The target is a tetratricopeptide repeat protein from Comamonadaceae, and the binder is a 91-residue minibinder.

Target sequence: MPDTADTDIFQRFLADLQALPSRSRLDQADTEAIYALAYQQAVHGHFDTAYRYFSLLTLYRPTELKYLAGLALSYKMLQEYESAIGVYAYMAMIEADEPEHQLAIAECLLLQGNLDDARATLDLVARFCAENSGHEKTSARVQAITALLSSRDRDVA
Starting binder, the first baseline: DDDDEEEKEDRKEFARLLKRFLEFLKSSVKKNKDSDDATTIYKINPKKRIIKFLKKILKILKDDDDDDDDDGGDDFFKKFQVSSLFKILII

Modelled complex:
Amino acid sequence: MPDTADTDIFQRFLADLQALPSRSRLDQADTEAIYALAYQQAVHGHFDTAYRYFSLLTLYRPTELKYLAGLALSYKMLQEYESAIGVYAYMAMIEADEPEHQLAIAECLLLQGNLDDARATLDLVARFCAENSGHEKTSARVQAITALLSSRDRDVA
Amino acid sequence: DDDDEEEKEDRKEFARLLKRFLEFLKSSVKKNKDSDDATTIYKINPKKRIIKFLKKILKILKDDDDDDDDDGGDDFFKKFQVSSLFKILII
Repeated sequence: MPDTADTDIFQRFLADLQALPSRSRLDQADTEAIYALAYQQAVHGHFDTAYRYFSLLTLYRPTELKYLAGLALSYKMLQEYESAIGVYAYMAMIEADEPEHQLAIAECLLLQGNLDDARATLDLVARFCAENSGHEKTSARVQAITALLSSRDRDVA
Repeated sequence: DDDDEEEKEDRKEFARLLKRFLEFLKSSVKKNKDSDDATTIYKINPKKRIIKFLKKILKILKDDDDDDDDDGGDDFFKKFQVSSLFKILII
């Protein structure tokens, strides 16, 4: 019940973002050309270049998940984990029923060495997958990572 | 150049929306900080992460307002004016 008010405010925020005059900034042919270049750079491992293109795309299309995904991946590959986590968190609010975004947050936390926060986040994702069918791939990855972390705890102890 | 002024105004409106959203997120997290409910904690976790990220983005957007000249920095938003050159490169 209280979640409905927060959901309404976030949906209004998304609507306000989508109402920005994005067509006057770059047309669709421009954004598709930039996306193709950004994607190609990411495939070739040039994440410093890809990051710049995906950042530009996100500025012009701030709710487009494929641009945000490219931006988050580029941050992650550049070891800019705090920024990657921020982008994945925003994606998690846009697509709340997709647990892959919070799993990606947990993976970035692991790469930072923030194991406690990573475990807490993995547990949240595991519970979500248990309560919501259709996320078997995500659930399997969470369980595998969690098992590896539990094994390491016993070794350290 | 006239298109550049419109793009700056659009960036300012974007920054204003982000500031409003940041204040909403801070309030939402504070309201639910003591919750034990798993669904609530799941929904709050990305909000905590976004707060940190939005502060970074708003700082970058604020710094872009300081000066319109190209001082040679590699800042993302200073490269924003490259959009006209980028169209030339695409051609």

The structures described here are predicted, and every judgement about binding rests on interface scores computed from them, not on measurement.

Trial 1 combined Ser28→Thr + Phe77→Val. This double mutant was predicted to bind the target far less avidly than the baseline, which therefore stood. Ser28 lies on the binder's first helix and had hydrogen-bonded to the target's Asp6; Phe77, on the third helix, had packed against the target's Leu59. The model of the mutant was too uncertain to show what either new side chain did. Threonine keeps serine's hydroxyl and adds a methyl group, while valine is much smaller than phenylalanine and has no ring. Either change might have done the damage, and the pair alone cannot say which.

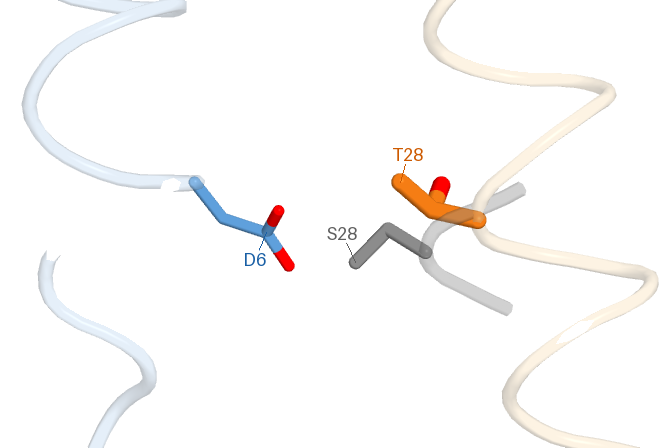
Close-up of Ser28→Thr near the target's Asp6, with the old side chain in gray, the new one in orange and the target's residue in blue. These views use one predicted model apiece and draw its polar contacts as dashes; the text follows the consensus of the predictions, so the two can differ.

Trial 2 changed one residue, Phe77→Gln. The binder carrying it was a far weaker predicted hit than the baseline, and the mutation was dropped. Phe77 had packed on the target's Leu59, but Gln77 held no lasting contact. The binder also shifted in the model, and two contacts from its second helix disappeared: Arg49 against the target's Ala89, and Phe53 against Ser83. A likely reason is that glutamine's polar amide is a poor replacement for an aromatic ring beside a greasy leucine.

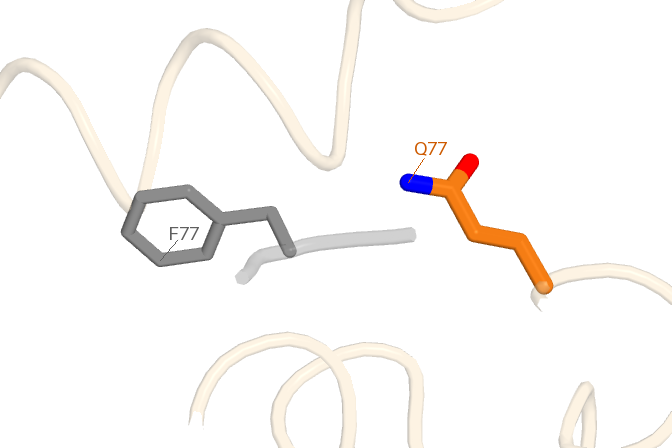
Close-up of Phe77→Gln, with the old binder laid onto the new pose and no target residue close enough to be drawn.

Trial 3 tested Arg49→His. As for the outcome, the binder was expected to end up binding worse, so the baseline was kept. Arg49 sits on the second helix, where it packed on the target's Ile85, Ala89, Ile105 and Leu109 and formed a salt bridge with Asp117. His49 kept only Ile85. The pose moved, bringing Asp10 of the binder into a salt bridge with the target's Arg25, but breaking the one between the binder's Arg20 and the target's Asp16. Histidine is shorter than arginine and usually carries little positive charge, which probably explains the lost partnership with Asp117.

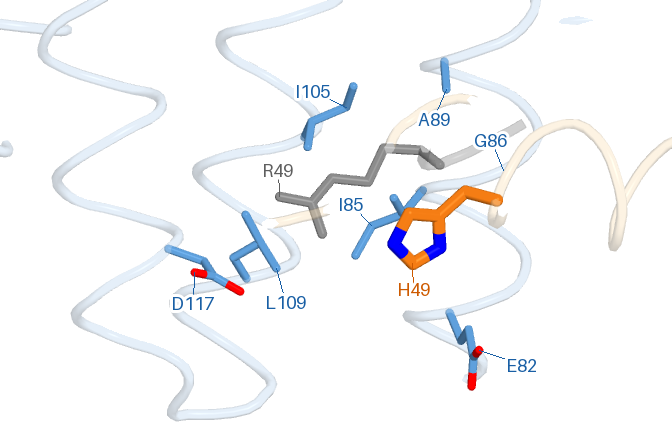
Close-up of Arg49→His, with the target's Glu82, Ile85, Gly86, Ala89, Ile105, Leu109 and Asp117.

Trial 4 returned to the same position with Arg49→Leu. Note that this mutation, too, was expected to weaken the complex with the target, and it was not kept. Leu49 again touched only the target's Ile85, and the salt bridge with Asp117 was gone. The pose shifted once more: Asp10 gained a salt bridge with the target's Arg25, while Ser28 lost its hydrogen bond to Asp6. Leucine is hydrophobic but has no charge to offer Asp117. Since neither replacement matched the original, the position seems to reward arginine's length and charge together.

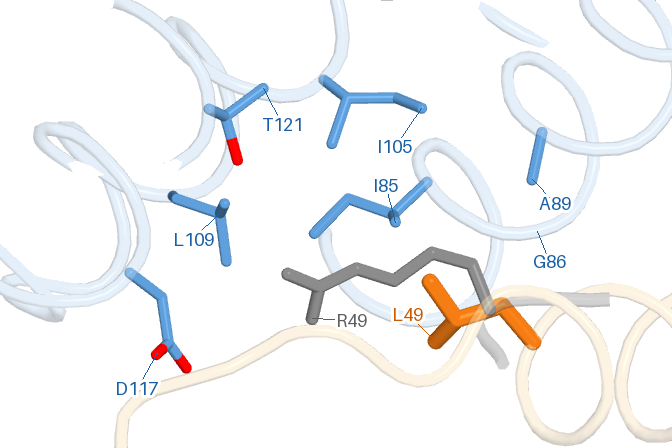
Close-up of Arg49→Leu, with the target's Ile85, Gly86, Ala89, Ile105, Leu109, Asp117 and Thr121.

Trial 5 made the mutation Lys78→Leu. With the starting design still the baseline, this change was predicted to raise affinity for the target, and it was carried forward. Lys78, on the third helix, had made no lasting contact. Leu78 made only marginal ones, with the target's Tyr75 and Ser83. The larger change was next door, where the binder's Phe77 now packed on the target's Tyr51 and Leu78 and its backbone hydrogen-bonded to Tyr51. Swapping a charged side chain for a hydrophobic one may have let this stretch settle closer to the target, though Leu78's own contacts are too slight to prove it.

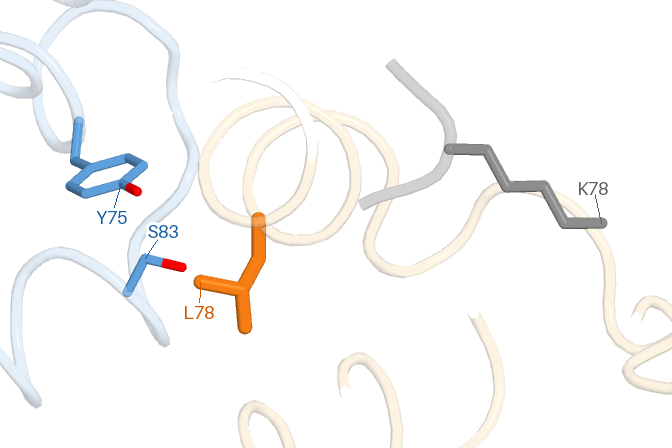
Close-up of Lys78→Leu, with the old binder laid onto the new pose and the target's Tyr75 and Ser83.

Trial 6 made the mutation Leu85→Met on that new baseline. My guess, from the prediction, is that it left binding about unchanged, so it was not adopted. Leu85, further along the third helix, had packed on the target's Ser55 and Leu59; Met85 kept Leu59 alone. Nearby, Phe77 gained a contact with the target's Tyr75 as Leu89 lost one with Leu59. Leucine and methionine are both hydrophobic and similar in size, which fits so small an effect.

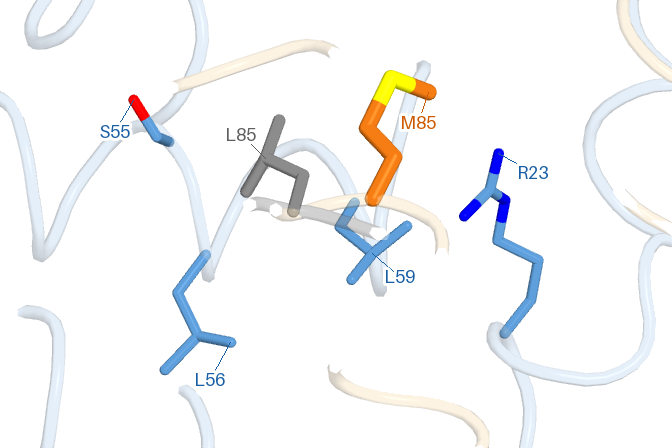
Close-up of Leu85→Met, with the target's Arg23, Ser55, Leu56 and Leu59.

Trial 7 tried the same kind of exchange one turn later, Leu89→Met. The mutant was predicted to bind the target about as the baseline did, and the baseline stayed. Leu89, near the end of the binder, had packed on the target's Ser22, Leu59 and Tyr60, and its backbone had hydrogen-bonded to Arg25. Met89 kept Ser22 and Leu59 but lost the other two contacts. Again one flexible hydrophobic side chain replaced another, and the losses appear to have cost little.

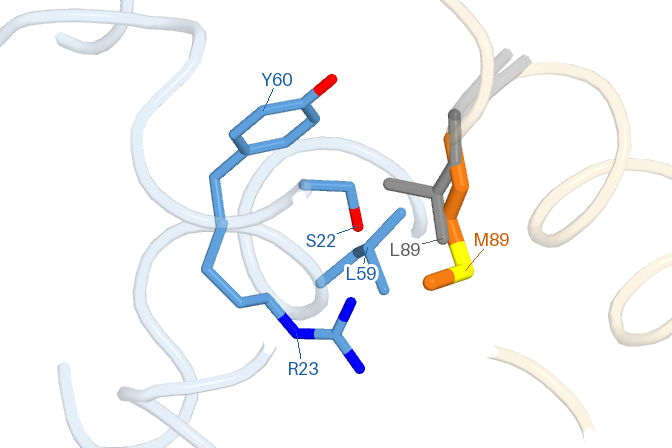
Close-up of Leu89→Met, with the target's Ser22, Arg23, Leu59 and Tyr60.

Trial 8 paired Leu18→Phe + Lys47→Glu. The binder with both was a far weaker predicted hit than the baseline, and neither was kept. On the first helix, Phe18 still packed on the target's Phe13, just as Leu18 had. On the second, Lys47 had formed a salt bridge with the target's Asp6 and packed on Met93, whereas Glu47 held neither. Glutamate puts a negative charge where the target is already negative, so repulsion is a reasonable suspicion. Still, the two mutations were never separated, and the pose shifted as well.

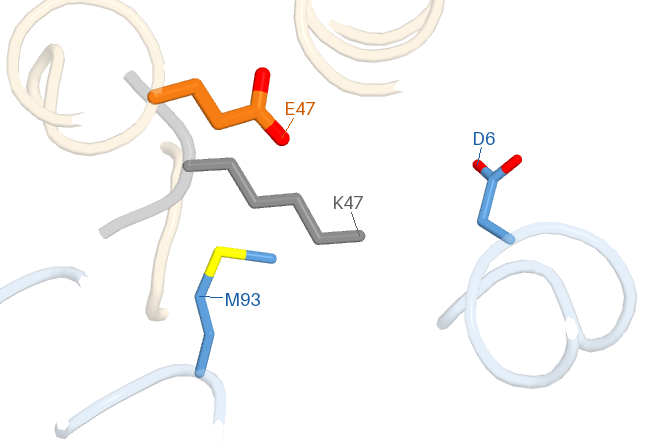
Close-up of Lys47→Glu, with the target's Asp6 and Met93.

Trial 9 joined Leu17→His + Phe21→Tyr, both on the first helix. As for the result, the binder was expected to end up binding far worse, and the baseline stood. Leu17 had packed on the target's Asp16 and Leu20; His17 lost both. Tyr21 kept its contact with the target's Phe13 but exchanged Phe10 for Ile9. Leu25, one turn on, also came away from Met93. Both mutations add polarity to a largely hydrophobic face, which may be the trouble, but the pair does not show how the blame divides.

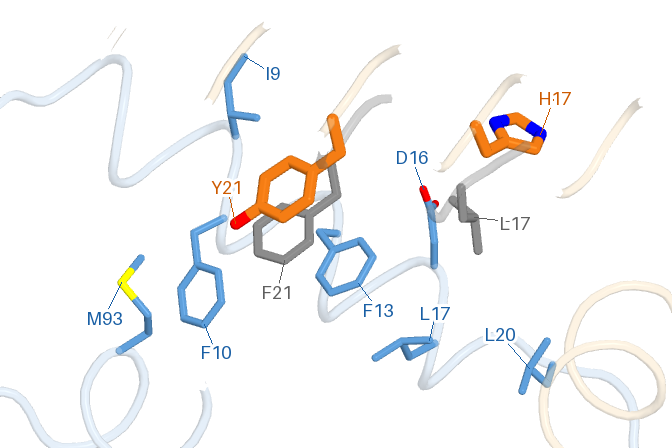
Close-up of Leu17→His and Phe21→Tyr, with the target's Ile9, Phe10, Phe13, Asp16, Leu17, Leu20 and Met93.

Trial 10 brought together Asp10→Glu + Ile50→Leu. Note that this pair was expected to strengthen the complex with the target, and both mutations were carried forward. Asp10, early in the first helix, had only grazed the target's Pro21 and Ser22. Glu10 packed on Leu20, Pro21 and Ser22, and its side chain hydrogen-bonded to both the side chain and the backbone of Ser22. On the second helix, Leu50 kept Tyr90 but lost the contacts Ile50 had made with Ala89 and Met93. Glutamate has the same charge as aspartate on a longer side chain, so its added reach may explain the gain, though Leu50's share is unknown.

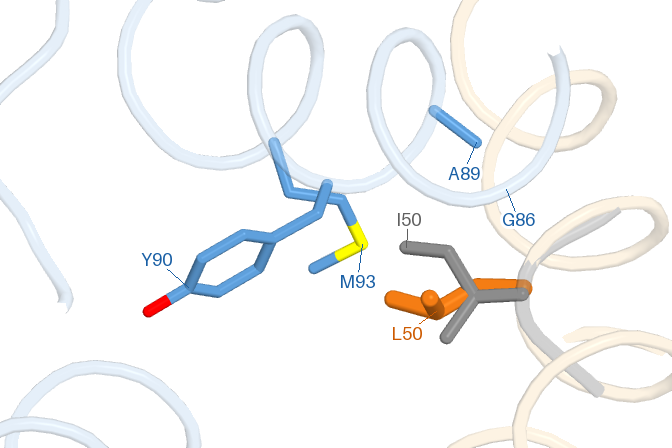
Close-up of Ile50→Leu, with the target's Gly86, Ala89, Tyr90 and Met93.

Trial 11 combined Leu17→Ile + Tyr42→Ser. With the design from trial 10 as the baseline, the pair was predicted to lower affinity for the target by a wide margin, and it was dropped. Ile17 packed on the target's Asp16 and Leu20, as leucine had, and added Phe13 and Leu17. Tyr42, on the second helix, had packed on the target's Gln102, Leu124, Val125 and Phe128, with a backbone hydrogen bond to Gln102. Ser42 barely reached Gln102. Losing a large aromatic side chain is the likelier cause, although the two mutations were not tested apart.

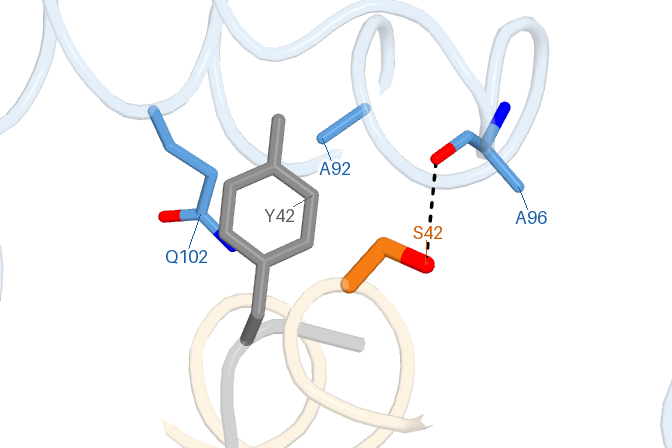
Close-up of Tyr42→Ser, with the old binder laid onto the new pose and the target's Ala92, Ala96 and Gln102.

Trial 12 tested Lys56→Asn + Leu78→Phe. My guess, following the prediction, is that binding was left much as it was, so the baseline remained. Lys56, at the end of the second helix, had made slight contact with the target's Glu82, and Leu78 had lightly touched Tyr75 and Ser83. Neither replacement held a lasting contact, and Phe80 also lost its packing on the target's Arg52. The contacts given up were mostly weak, which may be why so little changed.

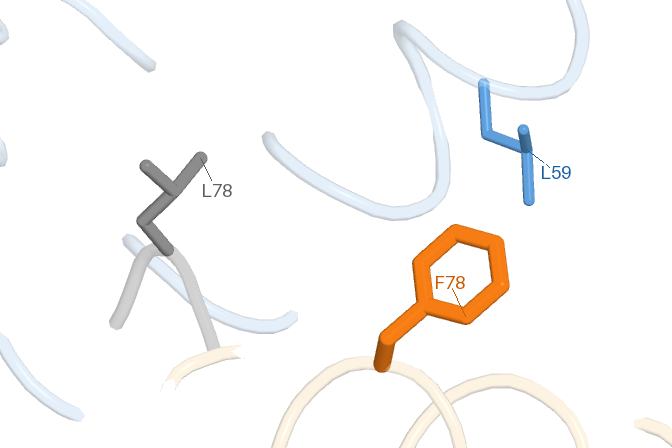
Close-up of Leu78→Phe, with the old binder laid onto the new pose and the target's Leu59.

Trial 13 paired Phe77→Val + Phe80→Tyr on the third helix. The double mutant was predicted to bind the target about as well as the baseline, which was retained. Val77 still packed on the target's Tyr51 and Glu80, with Tyr75 replacing Leu78 as its third neighbor. Tyr80 stayed against Arg52, as Phe80 had, and remained aromatic. Phe77→Val had also appeared in trial 1, but there it came with Ser28→Thr and on a different baseline, so the contrast does not settle which mutation did the harm.

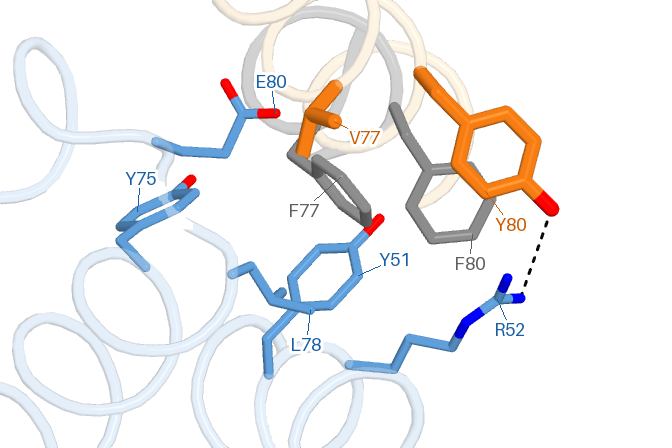
Close-up of Phe77→Val and Phe80→Tyr, with the target's Tyr51, Arg52, Tyr75, Leu78 and Glu80.

Trial 14 made the mutation Arg20→Met. The binder with Met20 was a predicted hit comparable to the baseline, and the mutation was not adopted. Arg20, on the first helix, had formed a salt bridge with the target's Asp16; uncharged Met20 made no lasting contact. Leu17 gained packing on the target's Phe13, while Arg49 lost Ile105. The salt bridge therefore seems to have added little in this setting.

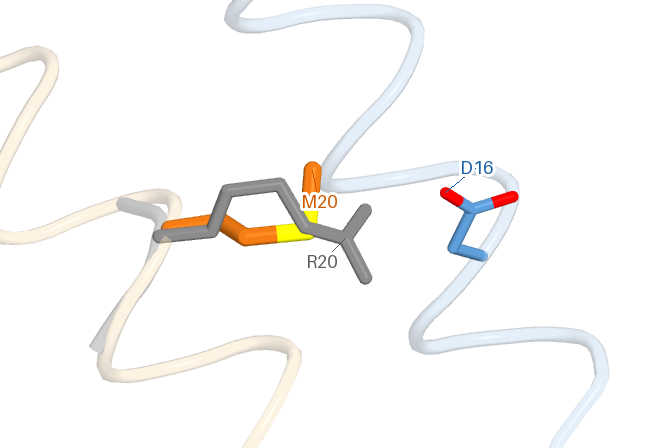
Close-up of Arg20→Met, with the target's Asp16.

Trial 15 tested Phe86→Leu. As for the outcome, the binder was expected to end up binding about as well as before, and the baseline stood. Phe86 lies on the third helix and had no lasting contact with the target in the baseline; Leu86 had none either. With nothing at the interface to lose, a near-neutral result is unsurprising.

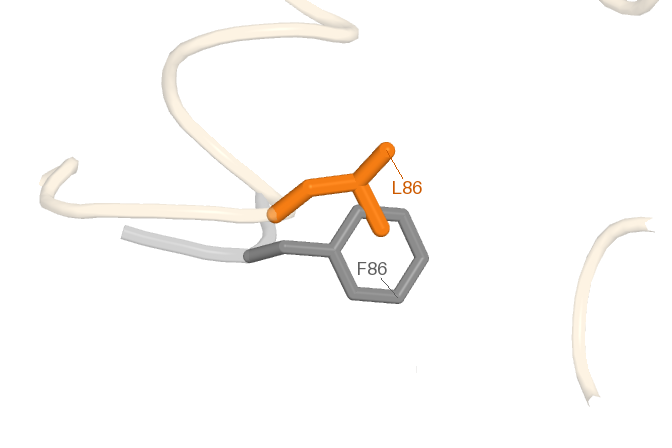
Close-up of Phe86→Leu, with no target residue close enough to be drawn.

Trial 16 combined Phe21→Leu + Leu89→Thr. Note that the pair was expected to leave the complex with the target about unchanged, so neither mutation was kept. Leu21 still packed on the target's Phe10 and Phe13, losing only Met93. Thr89 lost everything Leu89 had held: packing on Ser22 and Leu59, and the backbone hydrogen bond to Arg25. Leu21 remained hydrophobic, which may have preserved what mattered on the first helix, while the contacts at position 89 again looked dispensable.

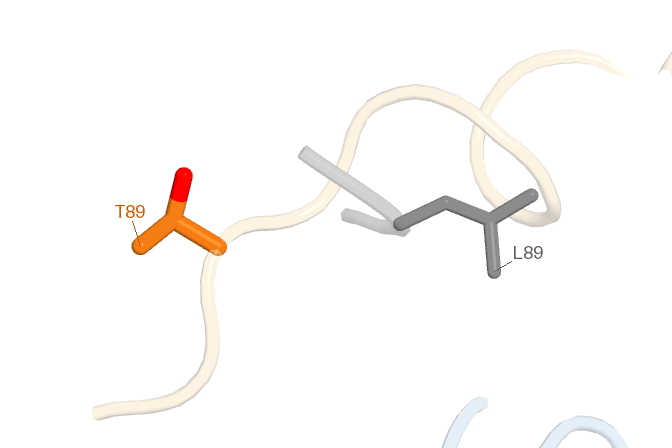
Close-up of Leu89→Thr, with the old binder laid onto the new pose and no target residue close enough to be drawn.

Trial 17 joined Leu25→His + Leu89→Tyr. Against the same baseline, the pair was predicted to lower affinity for the target by a wide margin, and it was rejected. Leu25, on the first helix, had packed on the target's Met93; His25 turned up against Asp6 and Ile9 instead, and neighboring Phe24 lost its contact with Asp6. Tyr89 only grazed the target's Arg25 and Tyr60. Because Thr89 had given up its contacts without much penalty, the polar histidine at position 25 is a plausible suspect, but bulky Tyr89 could also have contributed.

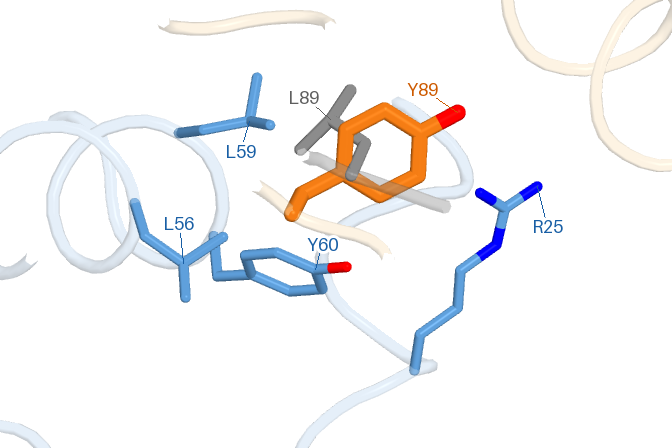
Close-up of Leu89→Tyr, with the old binder laid onto the new pose and the target's Arg25, Leu56, Leu59 and Tyr60.

The overall best was the design from trial 10, which carried Asp10→Glu, Ile50→Leu and Lys78→Leu and was predicted to bind far better than the starting binder.

Final binder: DDDDEEEKEERKEFARLLKRFLEFLKSSVKKNKDSDDATTIYKINPKKRLIKFLKKILKILKDDDDDDDDDGGDDFFLKFQVSSLFKILII

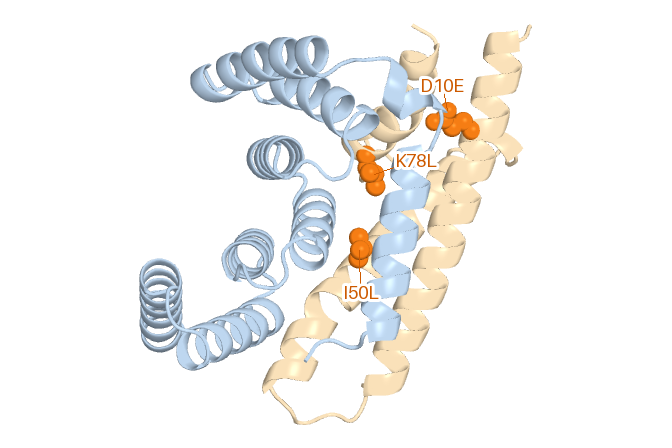
The whole final complex, with the target in pale blue, the binder in pale orange and the side chains that differ from the start as orange spheres.

What this target wants, as far as the predictions go, is a binder whose first two helices do most of the work. On the first, they favor hydrophobic side chains at positions 17, 21 and 25, facing the target's Phe10, Phe13, Leu20 and Met93. Leucine was tolerated at 21, whereas polar replacements along this face appeared only in pairs that fared badly. At position 10, glutamate looks useful for reaching Ser22, though it was tested only alongside Ile50→Leu.

On the second helix, the clearest lesson is to keep arginine at 49, where it combines packing with a salt bridge to Asp117; histidine and leucine each did worse alone. The predictions also favor a large aromatic at 42, against Gln102, Leu124 and Phe128, and a positive charge at 47, near Asp6. Serine at 42 and glutamate at 47 are best avoided, with the caution that each was tested with a partner.

The third helix was more forgiving. Leucine served better than lysine at 78, and positions 85, 86 and 89 accepted several changes, although tyrosine at 89 appeared in a poor pair. At 77, glutamine was harmful in the starting design, while valine was tolerated later, so a hydrophobic side chain is the safer choice. Finally, a contact in the model is no guarantee of value: the salt bridge from Arg20 to Asp16 could be lost with little predicted effect.